The target was a DNA alkylation repair enzyme. Its site was a largely helical surface that mixed aromatic, small nonpolar and charged side chains.

Target sequence: MEAPEILAALRTQANPVDVAGMARYGISTNGTLGVPVKALRELAKSIGRDHRLALDLWDSGIHEARILATIIDDPALVTKRQMDRWARDFDSWDVCDQACQNLFRYTPHAWEMAAKWSAARPEFVRRTGFALMAGLAVKSKSAPREYFESFLPLIAAASTDPRNMVKKSVAWARRTVTHRLAMSNS

Starting minibinder, 65 residues: MTERERKMLEIREELAKEVDEEGLFGQAFQKSAERKIMEIFGYTEEEAMDFYDEYAEEFMDVLFR

Structure prediction before any mutation:
């Protein structure tokens, strides 16, 4: 499939009632169609992995197309420059968290970028650092304990950030990283 | 099994389904857990947030399974 075909399919599933519900939960409605994530995951099964298509979908600026892009992208082809660009584009916590879960934690750049972003000044970029730490904690069964221990001072350094999106991601990272460390060395 | 333990098992089973089917993660996971706590225990939103914090390790086990 090409991007225009996929965007047309997403628009046929648009739901204004669902958009209003998303706004109540603090999800951005800019470029939002109201397509549920479950429907995006079903569509992704028919697409498979397609890095070029993921870039085109992201560039549309459509909320659900960006979530779909994070599902269908190929982690092996994702670059640090792409990760930085997408992180700077975030304007909603759900797209940020989906990107970390679906894509970023599977890239070869995940550990470096989590640390880098944890010190970034833009609110959503910094959130992404901690959301990525959490994604690594849940996913990376074989990673050395020292890698997770290295996240603790970064989490602590951000614990005084008053911005809501950062506060929530720091709390999430603290819980998941400490849980992982407890599991690996009881 | 205690009543609290039965209700916790029910919540955790529902969350596990959402993780598997919808990729529930991060803030969405916590919001879903708090809503289920409200429904099953009859708690207010604030009480559900406190309960989630108190039993956070049991909820984390769902993600790490």
């Amino acid at each position: 499939m090409e991007a225009p075909e996929i965007l047309a399919a997403l628009r046929t599933q648009a739901n204004p009632v669902d958009v209003a519900g998303m706004a109540r939960y603090g999800i951005s409605t800019n470029g939002t169609l109201g397509v549920p994530v479950k429907a995006l995951r079903e569509l992704a099964k028919s697409i498979g992995r397609d890095h070029r298509l993921a870039l085109d979908l992201w560039d549309s600026g459509i909320h659900e197309a960006r979530i779909l892009a994070t599902i269908i992208d190929d982690p092996a082809l994702v670059t640090k420059r792409q990760m930085d660009r997408w992180a700077r584009d975030f304007d909603s916590w759900d797209v940020c968290d989906q990107a970390c879960q679906n894509l970023f934690r599977y890239t070869p750049h995940a550990w470096e970028m989590a640390a880098k972003w944890s010190a970034a000044r833009p609110e959503f970029v910094r959130r992404t650092g901690f959301a990525l730490m959490a994604g690594l904690a849940v996913k990376s069964k074989s990673a050395p304990r020292e890698y997770f221990e290295s996240f603790l001072p970064l989490i602590a350094a951000a614990s005084t950030d008053p911005r809501n999106m950062v506060k929530k991601s720091v709390a999430w990272a603290r819980r998941t990283v400490t849980h992982r460390l407890a599991m690996s060395n009881s | 099994m205690t009543e609290r333990e039965r209700k916790m098992l029910e919540i955790r089973e529902e969350l596990a389904k959402e993780v598997d089917e919808e990729g529930l993660f991060g803030q969405a996971f916590q919001k879903s857990a708090e809503r289920k706590i409200m429904e099953i225990f009859g708690y207010t939103e604030e009480e559900a947030m406190d309960f989630y914090d108190e039993y956070a390790e049991e909820f984390m086990d769902v993600l790490f399974r």

All structures were predicted, and every verdict on whether binding rose, fell or held came from computation rather than experiment. Each trial mutated the template, meaning the best binder so far.

## Trial 1: Position 57

Glu57→Gln, in the binder's third helix, gave a predicted loss and was dropped. Glutamate had hydrogen-bonded to the target's His179, whereas glutamine only grazed it, perhaps because a neutral amide is a weaker acceptor.

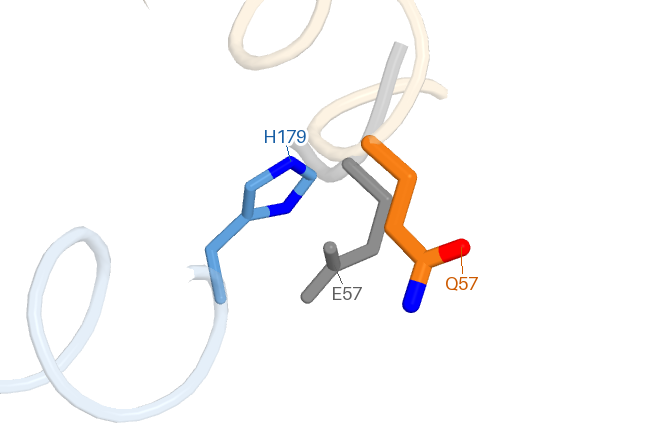
Glu57→Gln beside target His179, with the old side chain gray, the new one orange and target residues blue. Only one of the repeated predictions is pictured each time, with dashes for its possible hydrogen bonds; the text counts only contacts that most of the models share.

## Trial 2: Positions 58 and 61

Glu58→Lys with Asp61→Glu, both in helix 3, was superior by the score and became the template. Position 58 had no lasting target contact either way, and position 61 lost its hydrogen bond to the target's His179. Elsewhere, binder Gln27 gained packing against target Trp172 while three other residues lost it. These mixed changes did not explain the gain.

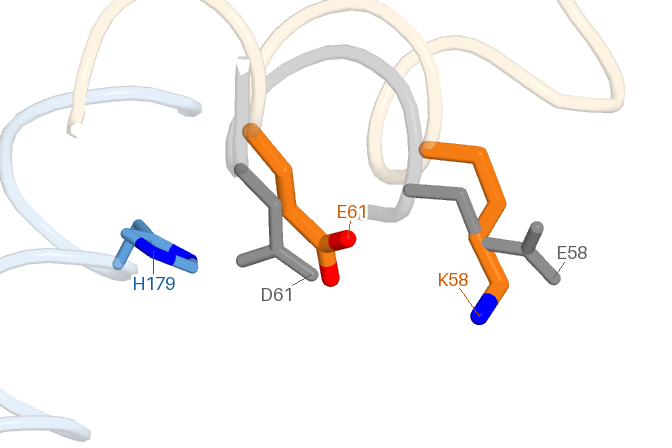
Asp61→Glu and Glu58→Lys, with target His179.

## Trial 3: Positions 31 and 57

Lys31→Glu in helix 2, together with Glu57→Lys, weakened the modelled interaction, and neither was kept. Glu31 still lay against the target's Trp93 and formed a salt bridge with its Lys168, but lost contact with its Tyr25. Binder Gln27 also left target Trp172, while position 57 only brushed His179, as in the template. The lost aromatic packing may have outweighed the new charge pair.

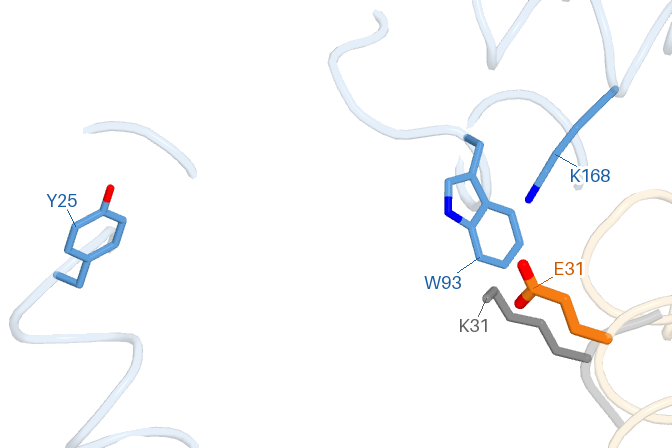
Lys31→Glu with target Tyr25, Trp93 and Lys168.

## Trial 4: Position 8

Met8→Ile, in helix 1, left the score essentially unchanged and was not adopted. Neither side chain made a steady contact with the target.

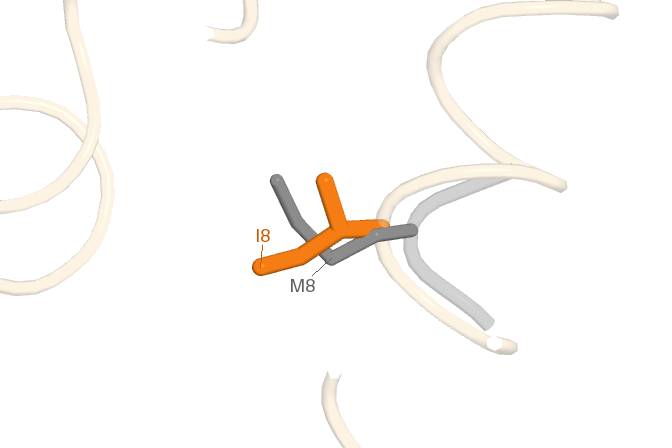
Met8→Ile, with no target residue near enough to draw.

## Trial 5: Positions 25 and 57

Phe25→Tyr, in the binder's loop between helices 1 and 2, with Glu57→Ala produced a large predicted loss, so the template stood. Phenylalanine had rested on the target's Asp97, Gln101, Ala134 and Gly135. Tyrosine hydrogen-bonded to the Gly135 backbone but lost Asp97. Ala57, like the glutamate, hardly reached target His179. This trial alone could not divide the cost between the two.

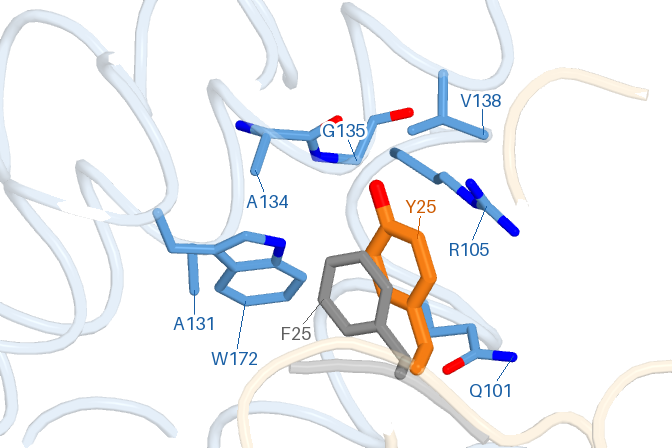
Phe25→Tyr with target residues including Gln101, Ala134 and Gly135.

## Trial 6: Position 27

Gln27→Asp, in helix 2, was far inferior by the score and was discarded. Glutamine had packed against the target's Trp93 and Trp172, hydrogen-bonded to Arg127 and bonded to Asp97 through its backbone. Aspartate merely skimmed Lys168 and Trp172, and the binder shifted, losing contacts at its positions 23, 25 and 31. A shorter, negative side chain was probably ill suited to a spot so near target Asp97.

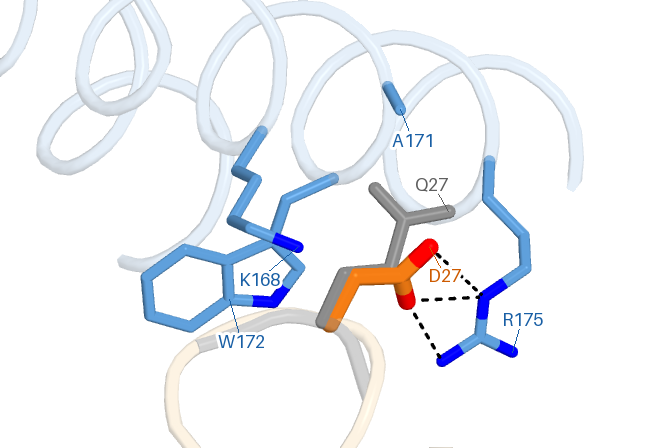
Gln27→Asp, with the old binder laid onto the new pose, beside target Lys168, Trp172 and Arg175.

## Trial 7: Positions 25, 27 and 28

Combining Phe25→Met, Gln27→Asp and Ala28→Asp made the modelled interaction much weaker, and all were dropped. The binder docked differently, with Met25 on the target's Trp93 and Met165. Asp27 formed a salt bridge to target Arg175, and Asp28 traded alanine's Trp93 packing for one to Lys168. These charge pairs apparently could not replace the original fit, though Asp27 had already been very costly alone.

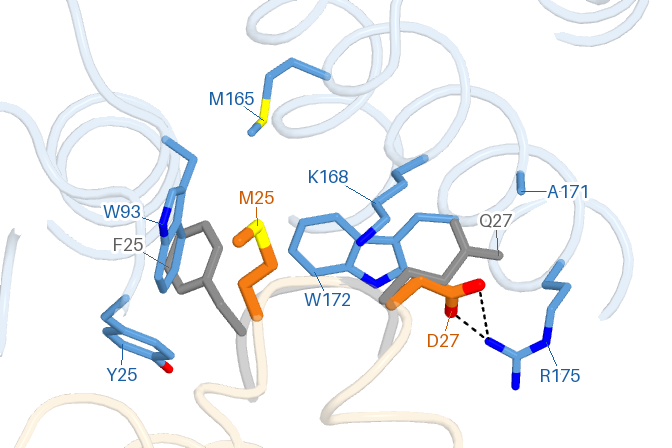
Gln27→Asp and Phe25→Met, with the old binder laid onto the new pose, near target Trp93, Met165 and Arg175.

## Trial 8: Position 24

Leu24→Ile, in the loop, was about level by the score, and the template stayed. Both isomers sat at the edge of the target's Gln101. New packing between binder Glu61 and target His179 brought no evident benefit.

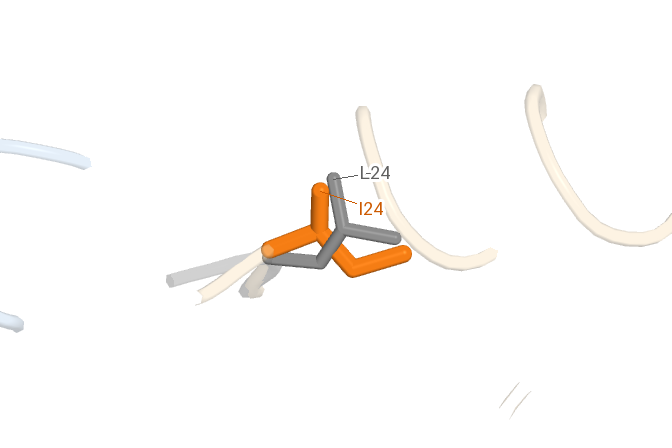
Leu24→Ile, with no target residue close enough to show.

## Trial 9: Position 25

Phe25→Tyr on its own gave a predicted loss and was set aside. Tyrosine hydrogen-bonded to the backbone of the target's Ala131 and Gly135 but no longer packed against Ala134. Burying a hydroxyl may have cost more than those bonds returned. The loss was smaller than in trial 5, suggesting that Ala57 had added to it there.

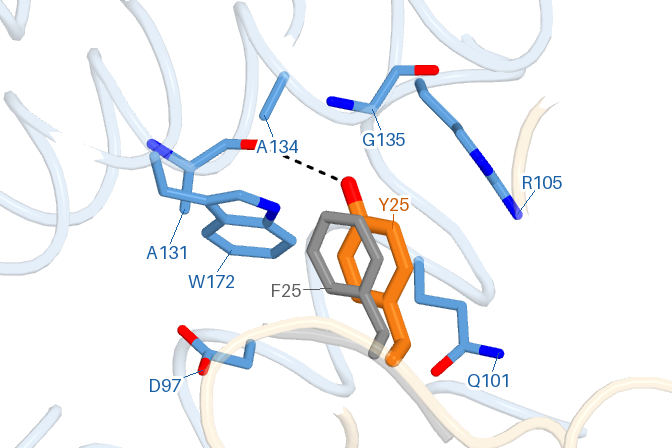
Phe25→Tyr with target residues including Ala131, Ala134 and Gly135.

## Trial 10: Position 60

Met60→Ile, in helix 3, strengthened the modelled interaction and was carried forward. Both residues lay against the target's Arg175, Thr176 and His179, so the contacts offered no explanation. The stiffer, branched isoleucine may have filled the space with less flexibility to give up.

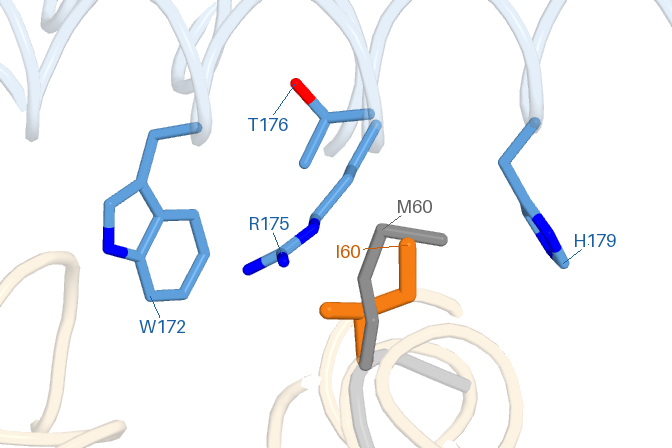
Met60→Ile with target Trp172, Arg175, Thr176 and His179.

## Trial 11: Positions 30, 31 and 49

Gln30→Asp and Lys31→Ile in helix 2, with Met49→Ala in helix 3, brought a predicted gain, and all entered the template. Gln30 had scarcely reached the target's Trp172 and Arg175. Aspartate packed against and hydrogen-bonded to the tryptophan, and formed a salt bridge with the arginine.

Ile31 kept lysine's contacts with target Tyr25 and Trp93, now with a wholly nonpolar side chain. Position 49 had no steady target contact, and binder Ile60 exchanged His179 for Trp172. Asp30 was a plausible source of the gain, but it was not tested alone.

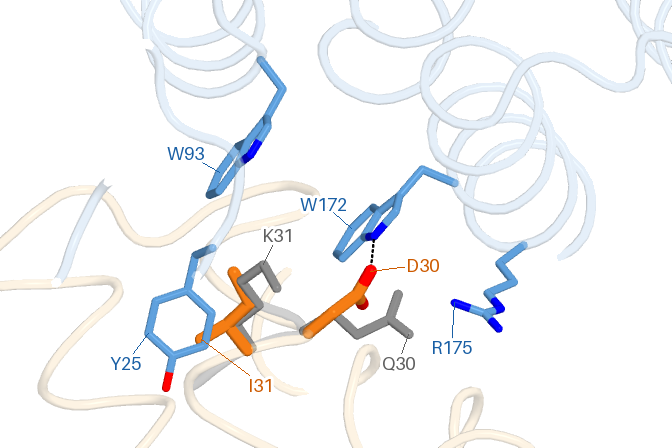
Lys31→Ile and Gln30→Asp with target Tyr25, Trp93, Trp172 and Arg175.

## Trial 12: Positions 22 and 27

Glu22→Gln in helix 1, paired with Gln27→Phe, was inferior by the score and was not kept. Position 22 retained its contacts with the target's Lys38 and Arg41, though it lost its charge. Phe27 preserved packing against target Trp93 and Lys168 and the backbone bond to Asp97, but could not hydrogen-bond to Arg127. Either change could have contributed.

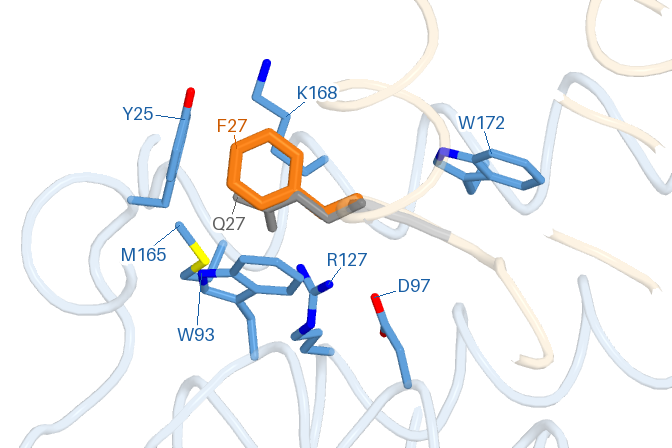
Gln27→Phe with target residues including Trp93, Asp97, Arg127 and Lys168.

## Trial 13: Position 50

Asp50→Ala, in helix 3, made no appreciable difference to predicted binding, so aspartate remained. Neither residue steadily engaged the target.

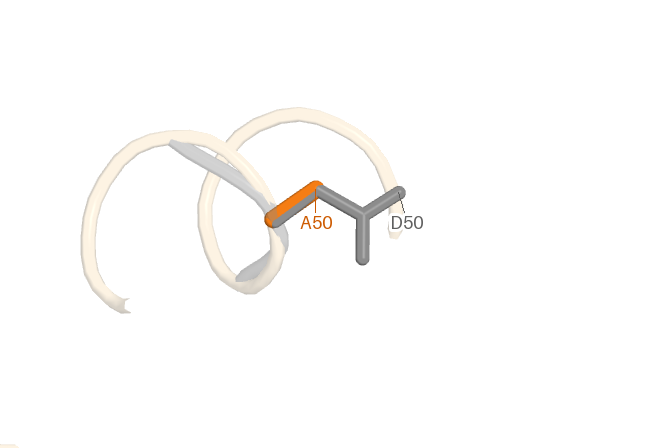
Asp50→Ala, with no target residue within drawing range.

## Trial 14: Positions 27, 30 and 31

With Gln27→Ala, Asp30→Gln and Ile31→Lys, the modelled interaction got weaker, and the template was retained. Ala27 lost the target's Arg127 and Lys168. Gln30 gave up the Trp172 contacts and the Arg175 salt bridge, while Lys31 kept the same aromatic partners. Binder Gly26 also lost its backbone bond to Trp172. New packing by binder Phe25 and Ile60 apparently did not compensate for the missing polar bonds.

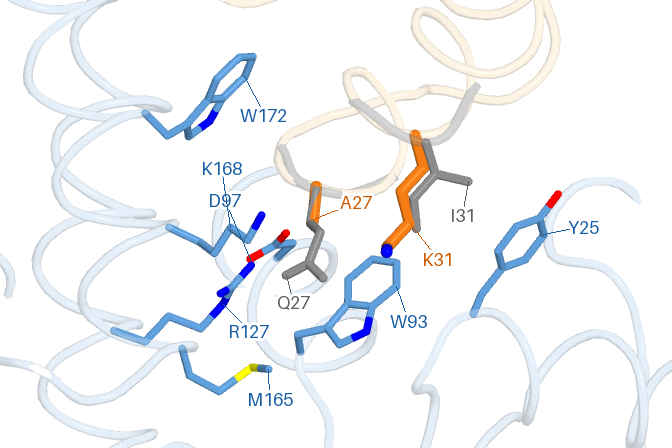
Gln27→Ala and Ile31→Lys with target residues including Tyr25, Trp93 and Arg127.

## Trial 15: Positions 28 and 60

Ala28→Lys with Ile60→Val caused a large predicted loss, and both were discarded. Alanine had sat against the target's Trp93, and isoleucine against its Trp172, Arg175 and Thr176. The variant could not be placed reliably, so its contacts were unknown. Lysine may have crowded Trp93, or the smaller valine may have left a gap.

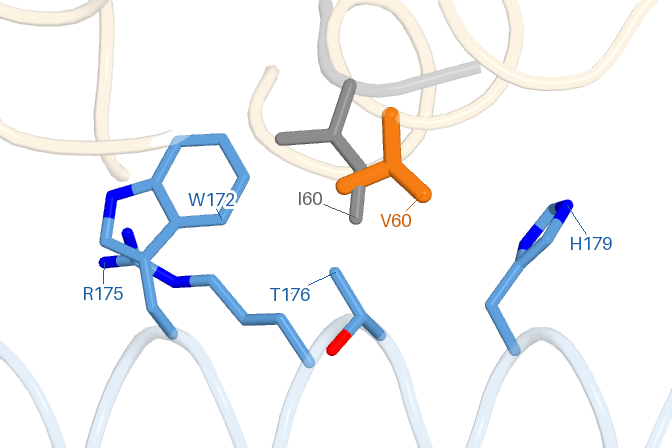
Ile60→Val, with the variant laid onto the earlier design's pose, beside target Trp172, Arg175, Thr176 and His179.

## The final design and the target's preferences

The best design came from trial 11 and carried Gln30→Asp, Lys31→Ile, Met49→Ala, Glu58→Lys, Met60→Ile and Asp61→Glu. It was far superior to the start by the score, with a confidently predicted interface.

Final sequence: MTERERKMLEIREELAKEVDEEGLFGQAFDISAERKIMEIFGYTEEEAADFYDEYAEKFIEVLFR

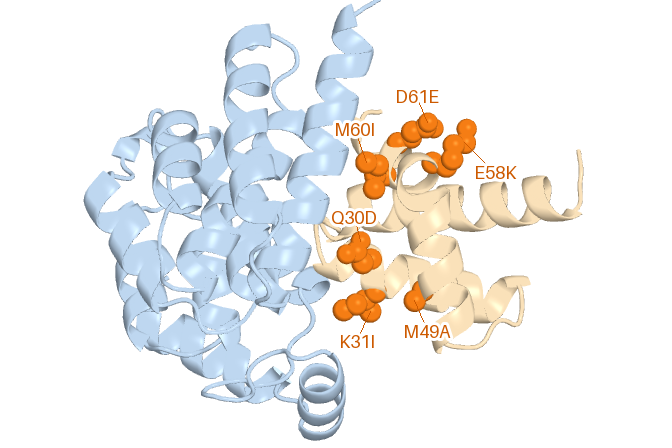
The final complex, with the target pale blue, the binder pale orange and the mutated side chains as orange spheres.

The predictions favored a binder anchored by its loop and second helix. Phenylalanine suited position 25, over the target's Ala134 and Gly135. Glutamine suited position 27, where it combined Trp93 packing with an Arg127 hydrogen bond, and every variant replacing it scored lower. With less isolated evidence, the predictions favored a small residue at 28 and a nonpolar one at 31 against target Trp93, and aspartate at 30 facing Trp172 and Arg175.

In helix 3, they favored isoleucine at 60 and glutamate over glutamine at 57. Binder Asp53 paired with target Arg175, and Leu63 and Phe64 packed around target Val138, though these three were never varied. Conservative changes at 8 and 24, and alanine at 50, mattered little.

The predictions argued against tyrosine at 25, aspartate at 27 and, more tentatively, charge at 28. They also disfavored new salt bridges or hydrogen bonds that came at the expense of existing packing.